# Nanobody substitutions against the phosphocarrier protein HPr

The binder covers a patch of helices and adjoining loops on HPr from Anaerococcus, where exposed isoleucine, methionine and leucine side chains lie among serines and basic residues. All structures and binding outcomes here come from computation, and none has been measured.

Target sequence: MYEQKVTLTNEIGLHARPASIFIRAAVKFPCDITVEKNGRSYNAKSIMSVLSMSASNGDELIIRASGDSEEEAVKSLVEVIENKINNQ

Starting nanobody: EVKLVESGGGLVQPGGSLRLSCAASGFTSNNIAYGWYRQTPGKQRDLVADILSGGLANYGDSVKGRFTISRDNTKNTVYLQMNSLKPEDTAVYYCAAADTRGSGIIYWGQGTQVTVSS

Modelled complex:
């Protein structure tokens, strides 16, 4: 298992198009991937799960992966949050 | 006004099949994600499956290999094909939808009962 913390800094958080970008990146990896917010875990590969998390600007998330490519998966999703959705 | 209308529920024997449909209206965008949830009395709604506008699907562990979510964008309709049904699949099934280019608010249907019993 590999995990890393990341803080949302984009204005709308992990809603709408940012959520789609995030889960499309997550599905490329074979491992199990979860996002934790406020002690609750959400399936990073499920659009409805990610939307239901209601993650907003300033929220601290923990990206966790377990299985094949777990370290690469977490690093890739942290990069998505920090660099791919920050203009939205 | 967004509306989601489920159909296709009913009574079926164990091992049988049902196909649920959900017709959506009132969305002003073509970037709609759909999901199916189910709920038994006294429990929270559980995600069964969801699907992006491009067709990328995700399934709950208890239904993988037995259920298939699909969509017809020309009819604004999402389907759940349920095969190899078990008594544990007995629940009210709810359609859900969200505009992934808008607010991301999740809209819900009224539900359709599925009962799996001998």
């Amino acid at each position: 298992m590999y995990e890393q913390k990341v803080t949302l800094t984009n204005e709308i958080g992990l809603h709408a198009r940012p959520a789609s970008i995030f889960i499309r990146a997550a599905v490329k990896f074979p491992c199990d991937i979860t996002v934790e917010k406020n002690g609750r875990s959400y399936n990073a590969k499920s659009i409805m799960s990610v939307l239901s998390m209601s993650a907003s600007n300033g929220d601290e998330l923990i990206i966790r992966a377990s299985g094949d490519s777990e370290e690469e998966a977490v690093k890739s999703l942290v990069e998505v949050i920090e660099n791919k959705i920050n203009n939205q | 006004e967004v509306k989601l209308v489920e159909s296709g529920g009913g009574l079926v024997q164990p091992g049988g099949s049902l196909r649920l449909s959900c017709a959506a209206s009132g969305f002003t965008s073509n970037n709609i994600a759909y999901g199916w949830y189910r709920q038994t009395p006294g429990k929270q709604r559980d995600l069964v499956a969801d699907i992006l506008s491009g067709g990328l699907a995700n399934y709950g562990d208890s239904v993988k290999g037995r259920f298939t979510i699909s969509r017809d964008n020309t009819k604004n309709t999402v389907y759940l094909q349920m095969n190899s049904l078990k008594p544990e699949d007995t629940a009210v099934y709810y359609c859900a939808a969200a505009d992934t280019r808008g607010s991301g608010i999740i809209y819900w249907g009224q539900g359709t009962q599925v009962t799996v019993s001998s």

Numbering is sequential along each chain and follows no antibody scheme. Initially, the binder's CDR2 meets target Ile23, Arg24, Val27 and Lys45 through Met48, while CDR3 reaches target Arg17, Ile47, Met48, Leu51 and Ser52. Every substitution is made in the baseline, the best binder so far.

## Design 1

Leu56 to Phe and Asn58 to Leu in CDR2 accompany Ala98 to Arg in CDR3. Leu56 rests on target Val27, Asn58 on Lys45 and Ser46, and Ala98 grazes Met48 and Leu51. In the prediction, this variant looks like a far worse binder than the baseline. No reliable pose emerges, possibly because arginine brings charge to a nonpolar patch.

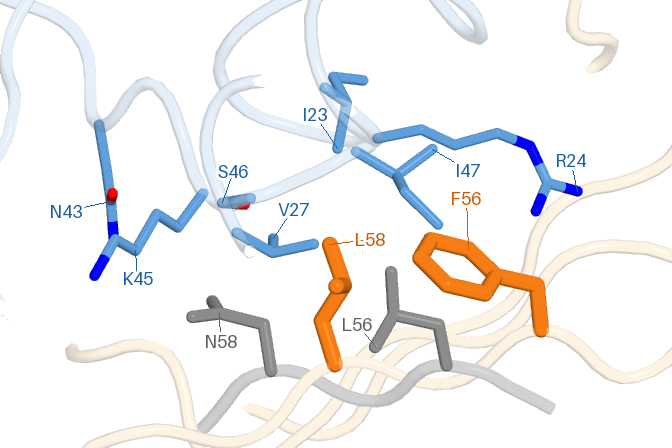
Asn58 to Leu and Leu56 to Phe, old side chains gray and new orange, with target Val27, Lys45 and Ser46 in blue. These views use one predicted model apiece and draw its polar contacts as dashes; the description keeps to bonds found in a majority of the models.

## Design 2

Ala98 to Leu enlarges a side chain skimming target Met48 and Leu51, and Arg101 to Thr removes a positive charge near target Arg17. The pair weakens predicted affinity. Leu98 fits against both nonpolar residues and Thr101 brushes target Ala16. However, binder Thr100 loses target Arg17 and Ile47, and binder Leu52 loses Arg24, which may outweigh the gain.

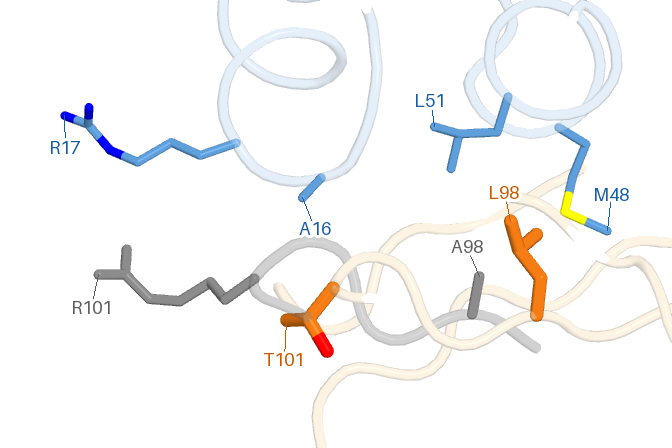
Ala98 to Leu and Arg101 to Thr, with target Ala16, Arg17, Met48 and Leu51.

## Design 3

Asp50 to Tyr in CDR2 joins Ala97 to Ile and Gly102 to Trp in CDR3. Asp50 hydrogen-bonds to target Ser46 and the backbone of Ile47 and Met48; the other two graze Met48 and Ala16, respectively. Computed binding comes out far weaker than for the baseline. Placement is uncertain, and tyrosine probably cannot reproduce aspartate's compact bonding.

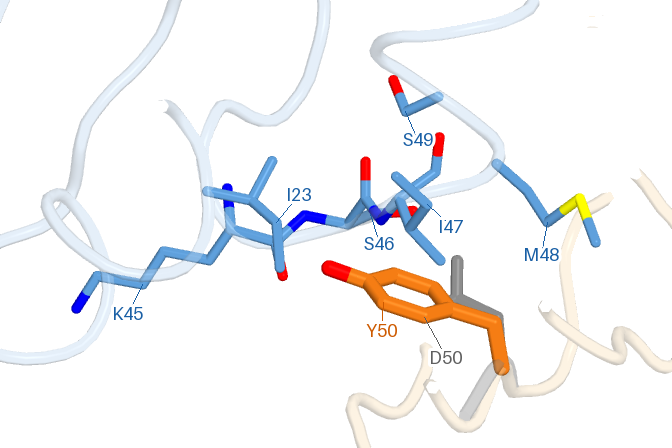
Asp50 to Tyr, overlaid on the baseline pose, with target Ser46, Ile47 and Met48.

## Design 4

The substitutions are Asp50 to Ser, Leu52 to Met and Thr100 to Lys. Asp50 bonds around target Ser46, Leu52 touches target Ile23, Arg24 and Ile47, and Thr100 contacts Ile47 and shares a backbone hydrogen bond with target Arg17. The modelled variant looks like a much poorer binder than the baseline and has no dependable pose. Lysine near Arg17 could add repulsion.

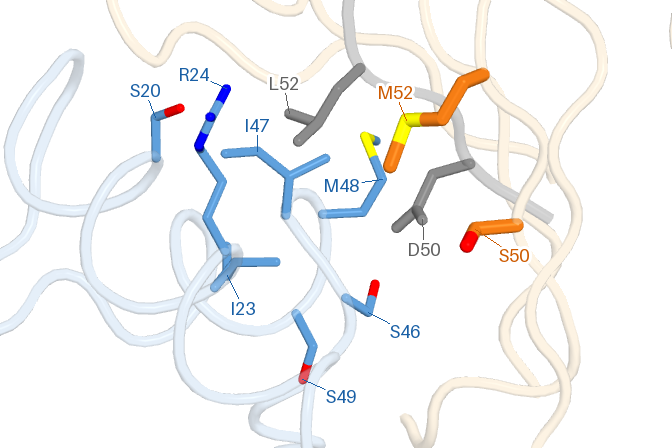
Asp50 to Ser and Leu52 to Met, with target Ile23, Arg24, Ser46 and Ile47.

## Design 5

Ala96 to Met and Ile106 to His alter CDR3. Ala96 scarcely reaches target Met48, whereas Ile106 lies against Met48, Leu51 and Ser52. Together the substitutions sharply weaken predicted affinity. No trustworthy pose results, though polar histidine plausibly suits this greasy surface poorly.

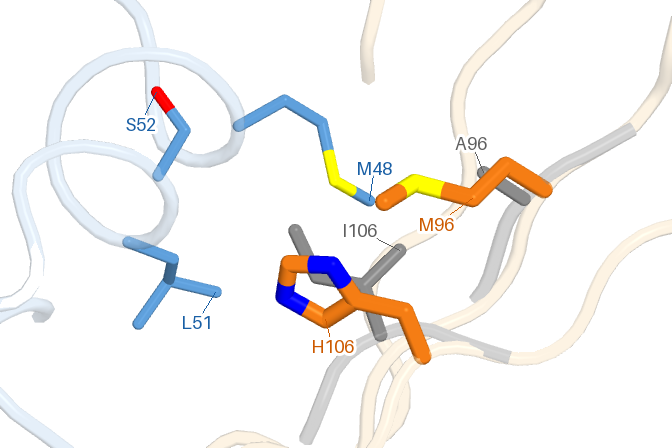
Ile106 to His and Ala96 to Met, with target Met48, Leu51 and Ser52.

## Design 6

Gly35 to Ile in CDR1 comes with Asn58 to Arg and Thr100 to Gln. Gly35 skims target Met48, Asn58 meets Lys45 and Ser46, and Thr100 meets Arg17 and Ile47. Predicted binding comes out much weaker than for the baseline. With no settled pose, contacts cannot explain why.

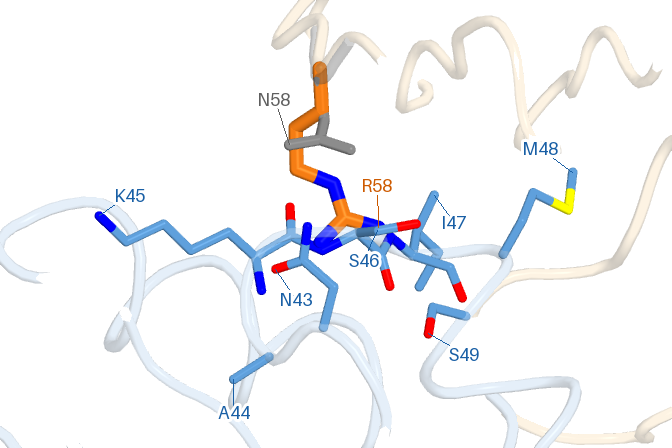
Asn58 to Arg, overlaid on the baseline pose, with target Lys45 and Ser46.

## Design 7

Gly35 to Ile, near target Met48, and Asn58 to Arg, beside target Lys45 and Ser46, now leave binder Thr100 intact. This variant also looks far worse than the baseline in prediction, again without a reliable pose. The pair is therefore sufficient for the loss, perhaps through crowding at position 35 or repulsion from Lys45.

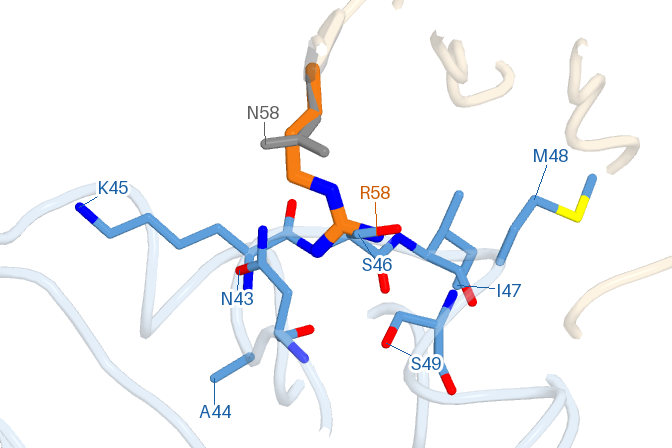
Asn58 to Arg, superimposed on the baseline pose, with target Asn43 through Ser49.

## Design 8

Asp50 to Ser, Asn58 to Ser and Thr100 to Leu replace residues contacting target Lys45 through Met48 and, for Thr100, Arg17. The combination lowers expected affinity. Ser50 keeps the hydrogen bond to target Ser46, Ser58 bonds to the Lys45 backbone, and Leu100 touches Ala16, Ile47 and Leu51. Binder Leu47 also gains target Ser49. These additions apparently fail to repay the lost bonds to the target backbone at Arg17, Ile47 and Met48.

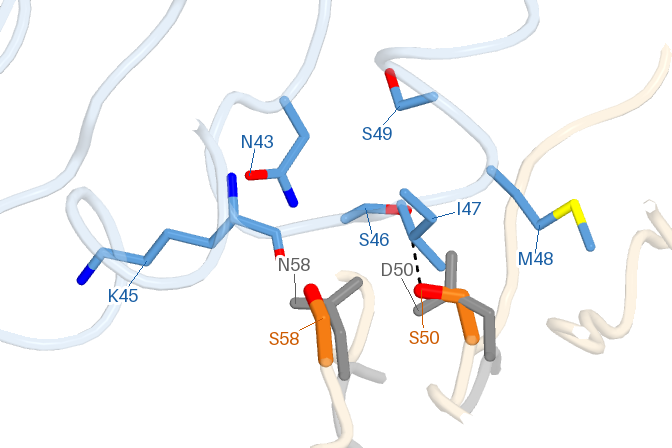
Asp50 to Ser and Asn58 to Ser, with target Lys45 through Met48.

## Design 9

Arg101 to Val and Gly102 to Tyr change neighbors in CDR3. Arg101 sits near target Arg17, and Gly102 grazes Ala16. Modelled binding comes out stronger than for the baseline, and both substitutions carry forward. Both new residues only brush the target, so relief of charge repulsion is a plausible cause. Design 2 also removes Arg101 yet fares worse, so the replacement or its companion substitution must matter too.

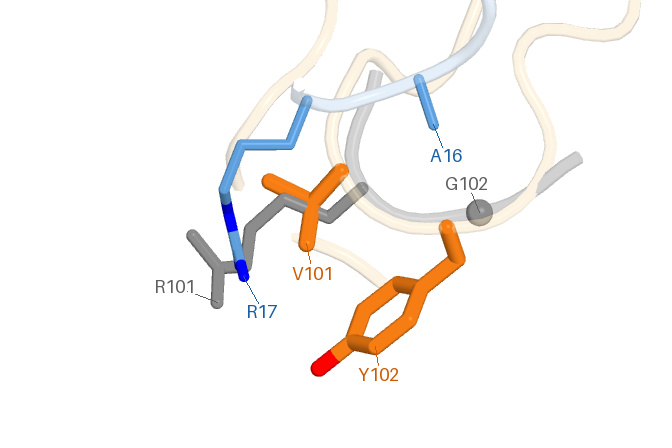
Arg101 to Val and Gly102 to Tyr, with target Ala16 and Arg17.

## Design 10

The new baseline receives Asp50 to Leu, Thr100 to Asp and Gly104 to Glu. Asp50 bonds to target Ser46 through Met48, Thr100 to Arg17, and Gly104 skims Ala16 and Leu51. The computed variant looks like a far worse binder. Its placement is unresolved, perhaps partly because a leucine side chain cannot accept hydrogen bonds.

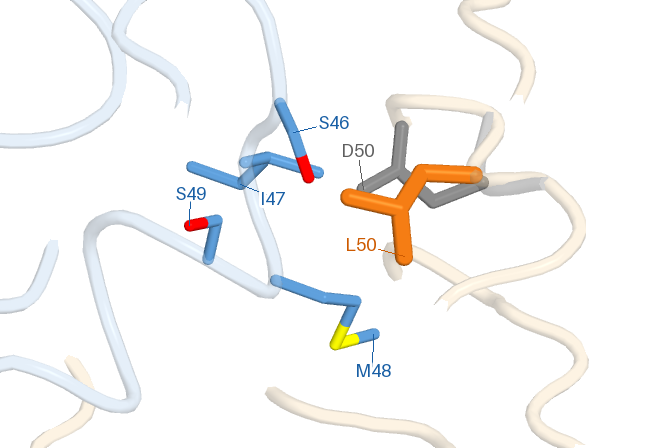
Asp50 to Leu, overlaid on the baseline pose, with target Ser46 through Ser49.

## Design 11

Asp50 to Tyr returns alongside Ala97 to Tyr and Gly104 to Leu. Asp50 holds target Ser46 through Met48, while Ala97 grazes Met48 and Gly104 grazes Ala16 and Leu51. The set greatly weakens predicted affinity. No convincing pose appears; three larger side chains may overfill the interface.

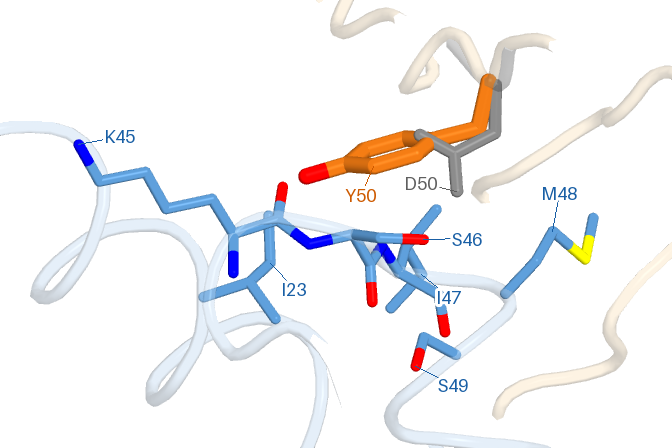
Asp50 to Tyr, superimposed on the baseline pose, with target Ile23 and Lys45 through Ser49.

## Design 12

Gly55 to Asp and Asn58 to Leu in CDR2 accompany Ala98 to Ile. Gly55 has no steady partner, Asn58 meets target Lys45 and Ser46, and Ala98 just reaches Met48 and Leu51. Predicted binding comes out stronger than for the baseline, and all three carry forward.

Asp55 forms a salt bridge with target Arg24, Leu58 settles on Val27 and Ile47, and Ile98 covers Met48, Leu51 and Ser52. Binder Leu56 shifts from target Val27 to Arg24 and Ile47, binder Leu52 trades Arg24 for Ser20, and binder Ala33 loses Ile47. Charge pairing and fuller nonpolar packing probably help, although no substitution can be credited alone.

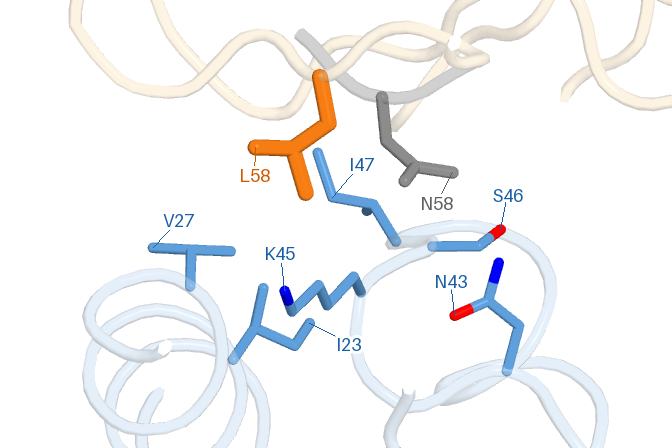
Asn58 to Leu, with target Val27, Lys45, Ser46 and Ile47.

## Design 13

Thr100 to Val, Ser103 to Thr and Ile106 to Leu all fall in CDR3. Thr100 now bonds backbone to backbone with target Ala16, Ser103 hydrogen-bonds to His15, and both touch Leu51. Ile106 contacts target Met48 and Ser52. The variant looks like a far worse binder than the baseline in the model. No dependable pose remains, suggesting that this loop is sensitive even to small changes in shape.

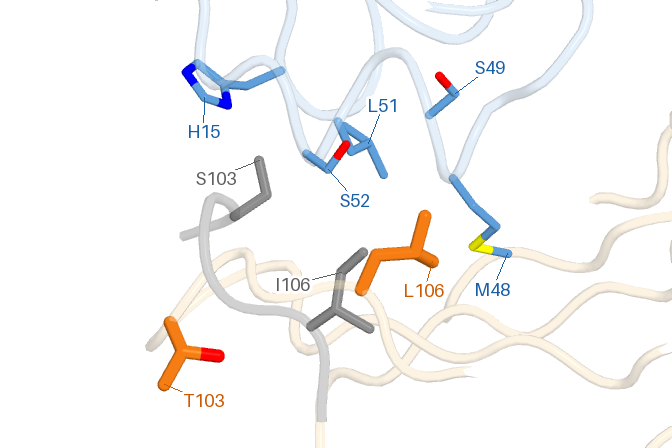
Ile106 to Leu and Ser103 to Thr, with target His15, Met48, Leu51 and Ser52.

## Design 14

Asp50 to Glu and Asp55 to Glu lengthen the acids that engage target Ser46 through Met48 and Arg24, respectively. Val101 to Asn replaces a residue grazing target His15. These substitutions greatly reduce computed affinity. Glu50 keeps bonds to target Ser46 and Ile47 but loses Met48, the salt bridge disappears, and binder Leu52 leaves Ile47. Asn101 only brushes target Arg17. With charge unchanged, reach appears to matter.

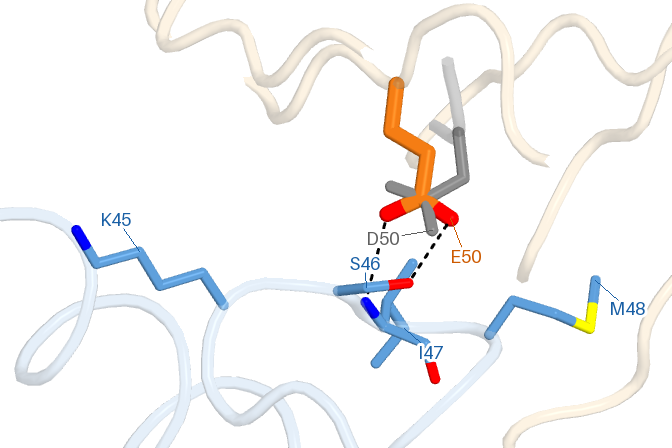
Asp50 to Glu, with target Lys45 through Met48.

## Design 15

Val101 to Tyr and Ile106 to Met replace a light touch on target His15 and packing against Met48 and Ser52. Expected binding comes out far weaker than for the baseline. Tyr101 meets target Ala16, and Met106 keeps only Met48. Binder Ala33 regains target Ile47, but binder Leu56 and Leu58 lose it, and the Asp55 salt bridge breaks. Changes in CDR3 may thus tilt CDR2 out of position.

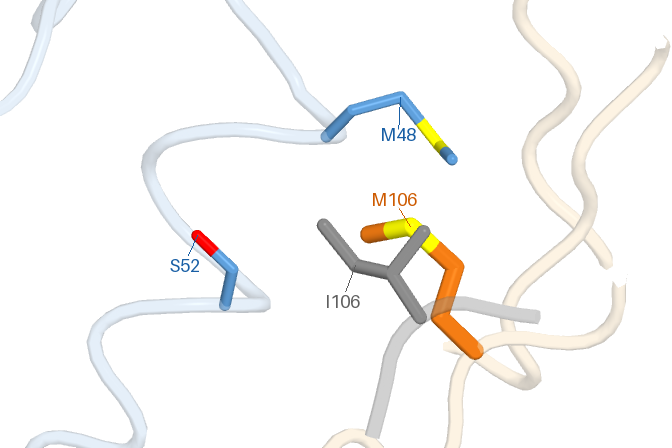
Ile106 to Met, with target Met48 and Ser52.

## Design 16

Ile98 to Ala and Ile106 to Pro shrink two side chains lying on target Met48 and Ser52, with Ile98 also on Leu51. The pair severely weakens predicted affinity. Ala98 retains only Met48, and Pro106 only Ser52. The Ala33 gain and CDR2 losses of design 15 recur, suggesting that these isoleucines help orient the whole binder.

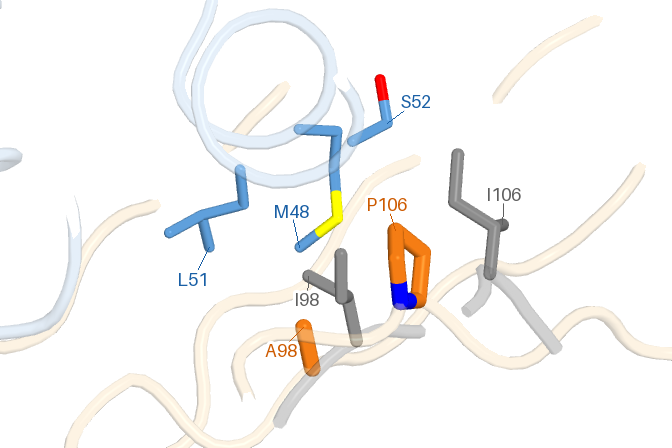
Ile98 to Ala and Ile106 to Pro, with target Met48, Leu51 and Ser52.

## The resulting binder

Design 12 is the best overall, carrying Gly55 to Asp, Asn58 to Leu, Ala98 to Ile, Arg101 to Val and Gly102 to Tyr. It is predicted to bind far better than the start, with moderate confidence in its interface.

Final sequence: EVKLVESGGGLVQPGGSLRLSCAASGFTSNNIAYGWYRQTPGKQRDLVADILSGDLALYGDSVKGRFTISRDNTKNTVYLQMNSLKPEDTAVYYCAAIDTVYSGIIYWGQGTQVTVSS

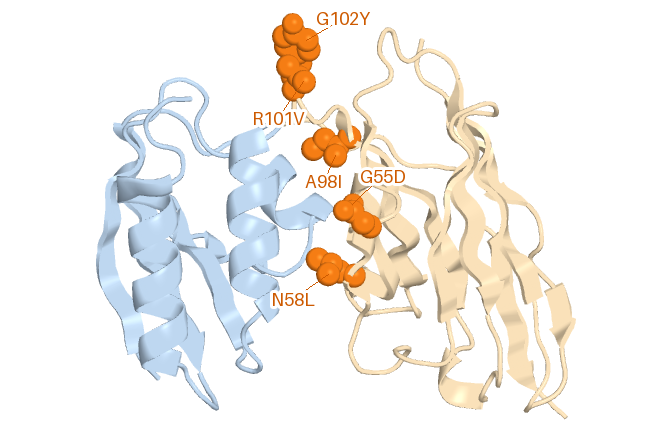
The final complex, with the target pale blue, the binder pale orange and substituted side chains as orange spheres.

## What the predictions favor

Because substitutions come in groups, preferences at single positions are inferences. The predictions favor aliphatic cover for the target's nonpolar center: binder Leu52, Leu56 and Leu58 around target Ile47, and binder Ile98 and Ile106 over target Met48, joined by framework Tyr37.

They also favor short polar side chains: binder Asp50 for target Ser46 and the adjacent backbone, Asp55 for target Arg24, and Ser103 for target His15. Binder Thr100 adds a backbone bond to target Ala16, and uncharged Val101, alongside Tyr102, is preferred to arginine near target Arg17.

They argue against replacing binder Asp50, Thr100 or Ile106, since every design that does so fares worse, even with similar residues. Added bulk at binder positions 35, 96, 97 and 104 also appears only in poorer designs, as does new positive charge at 58, 98 or 100.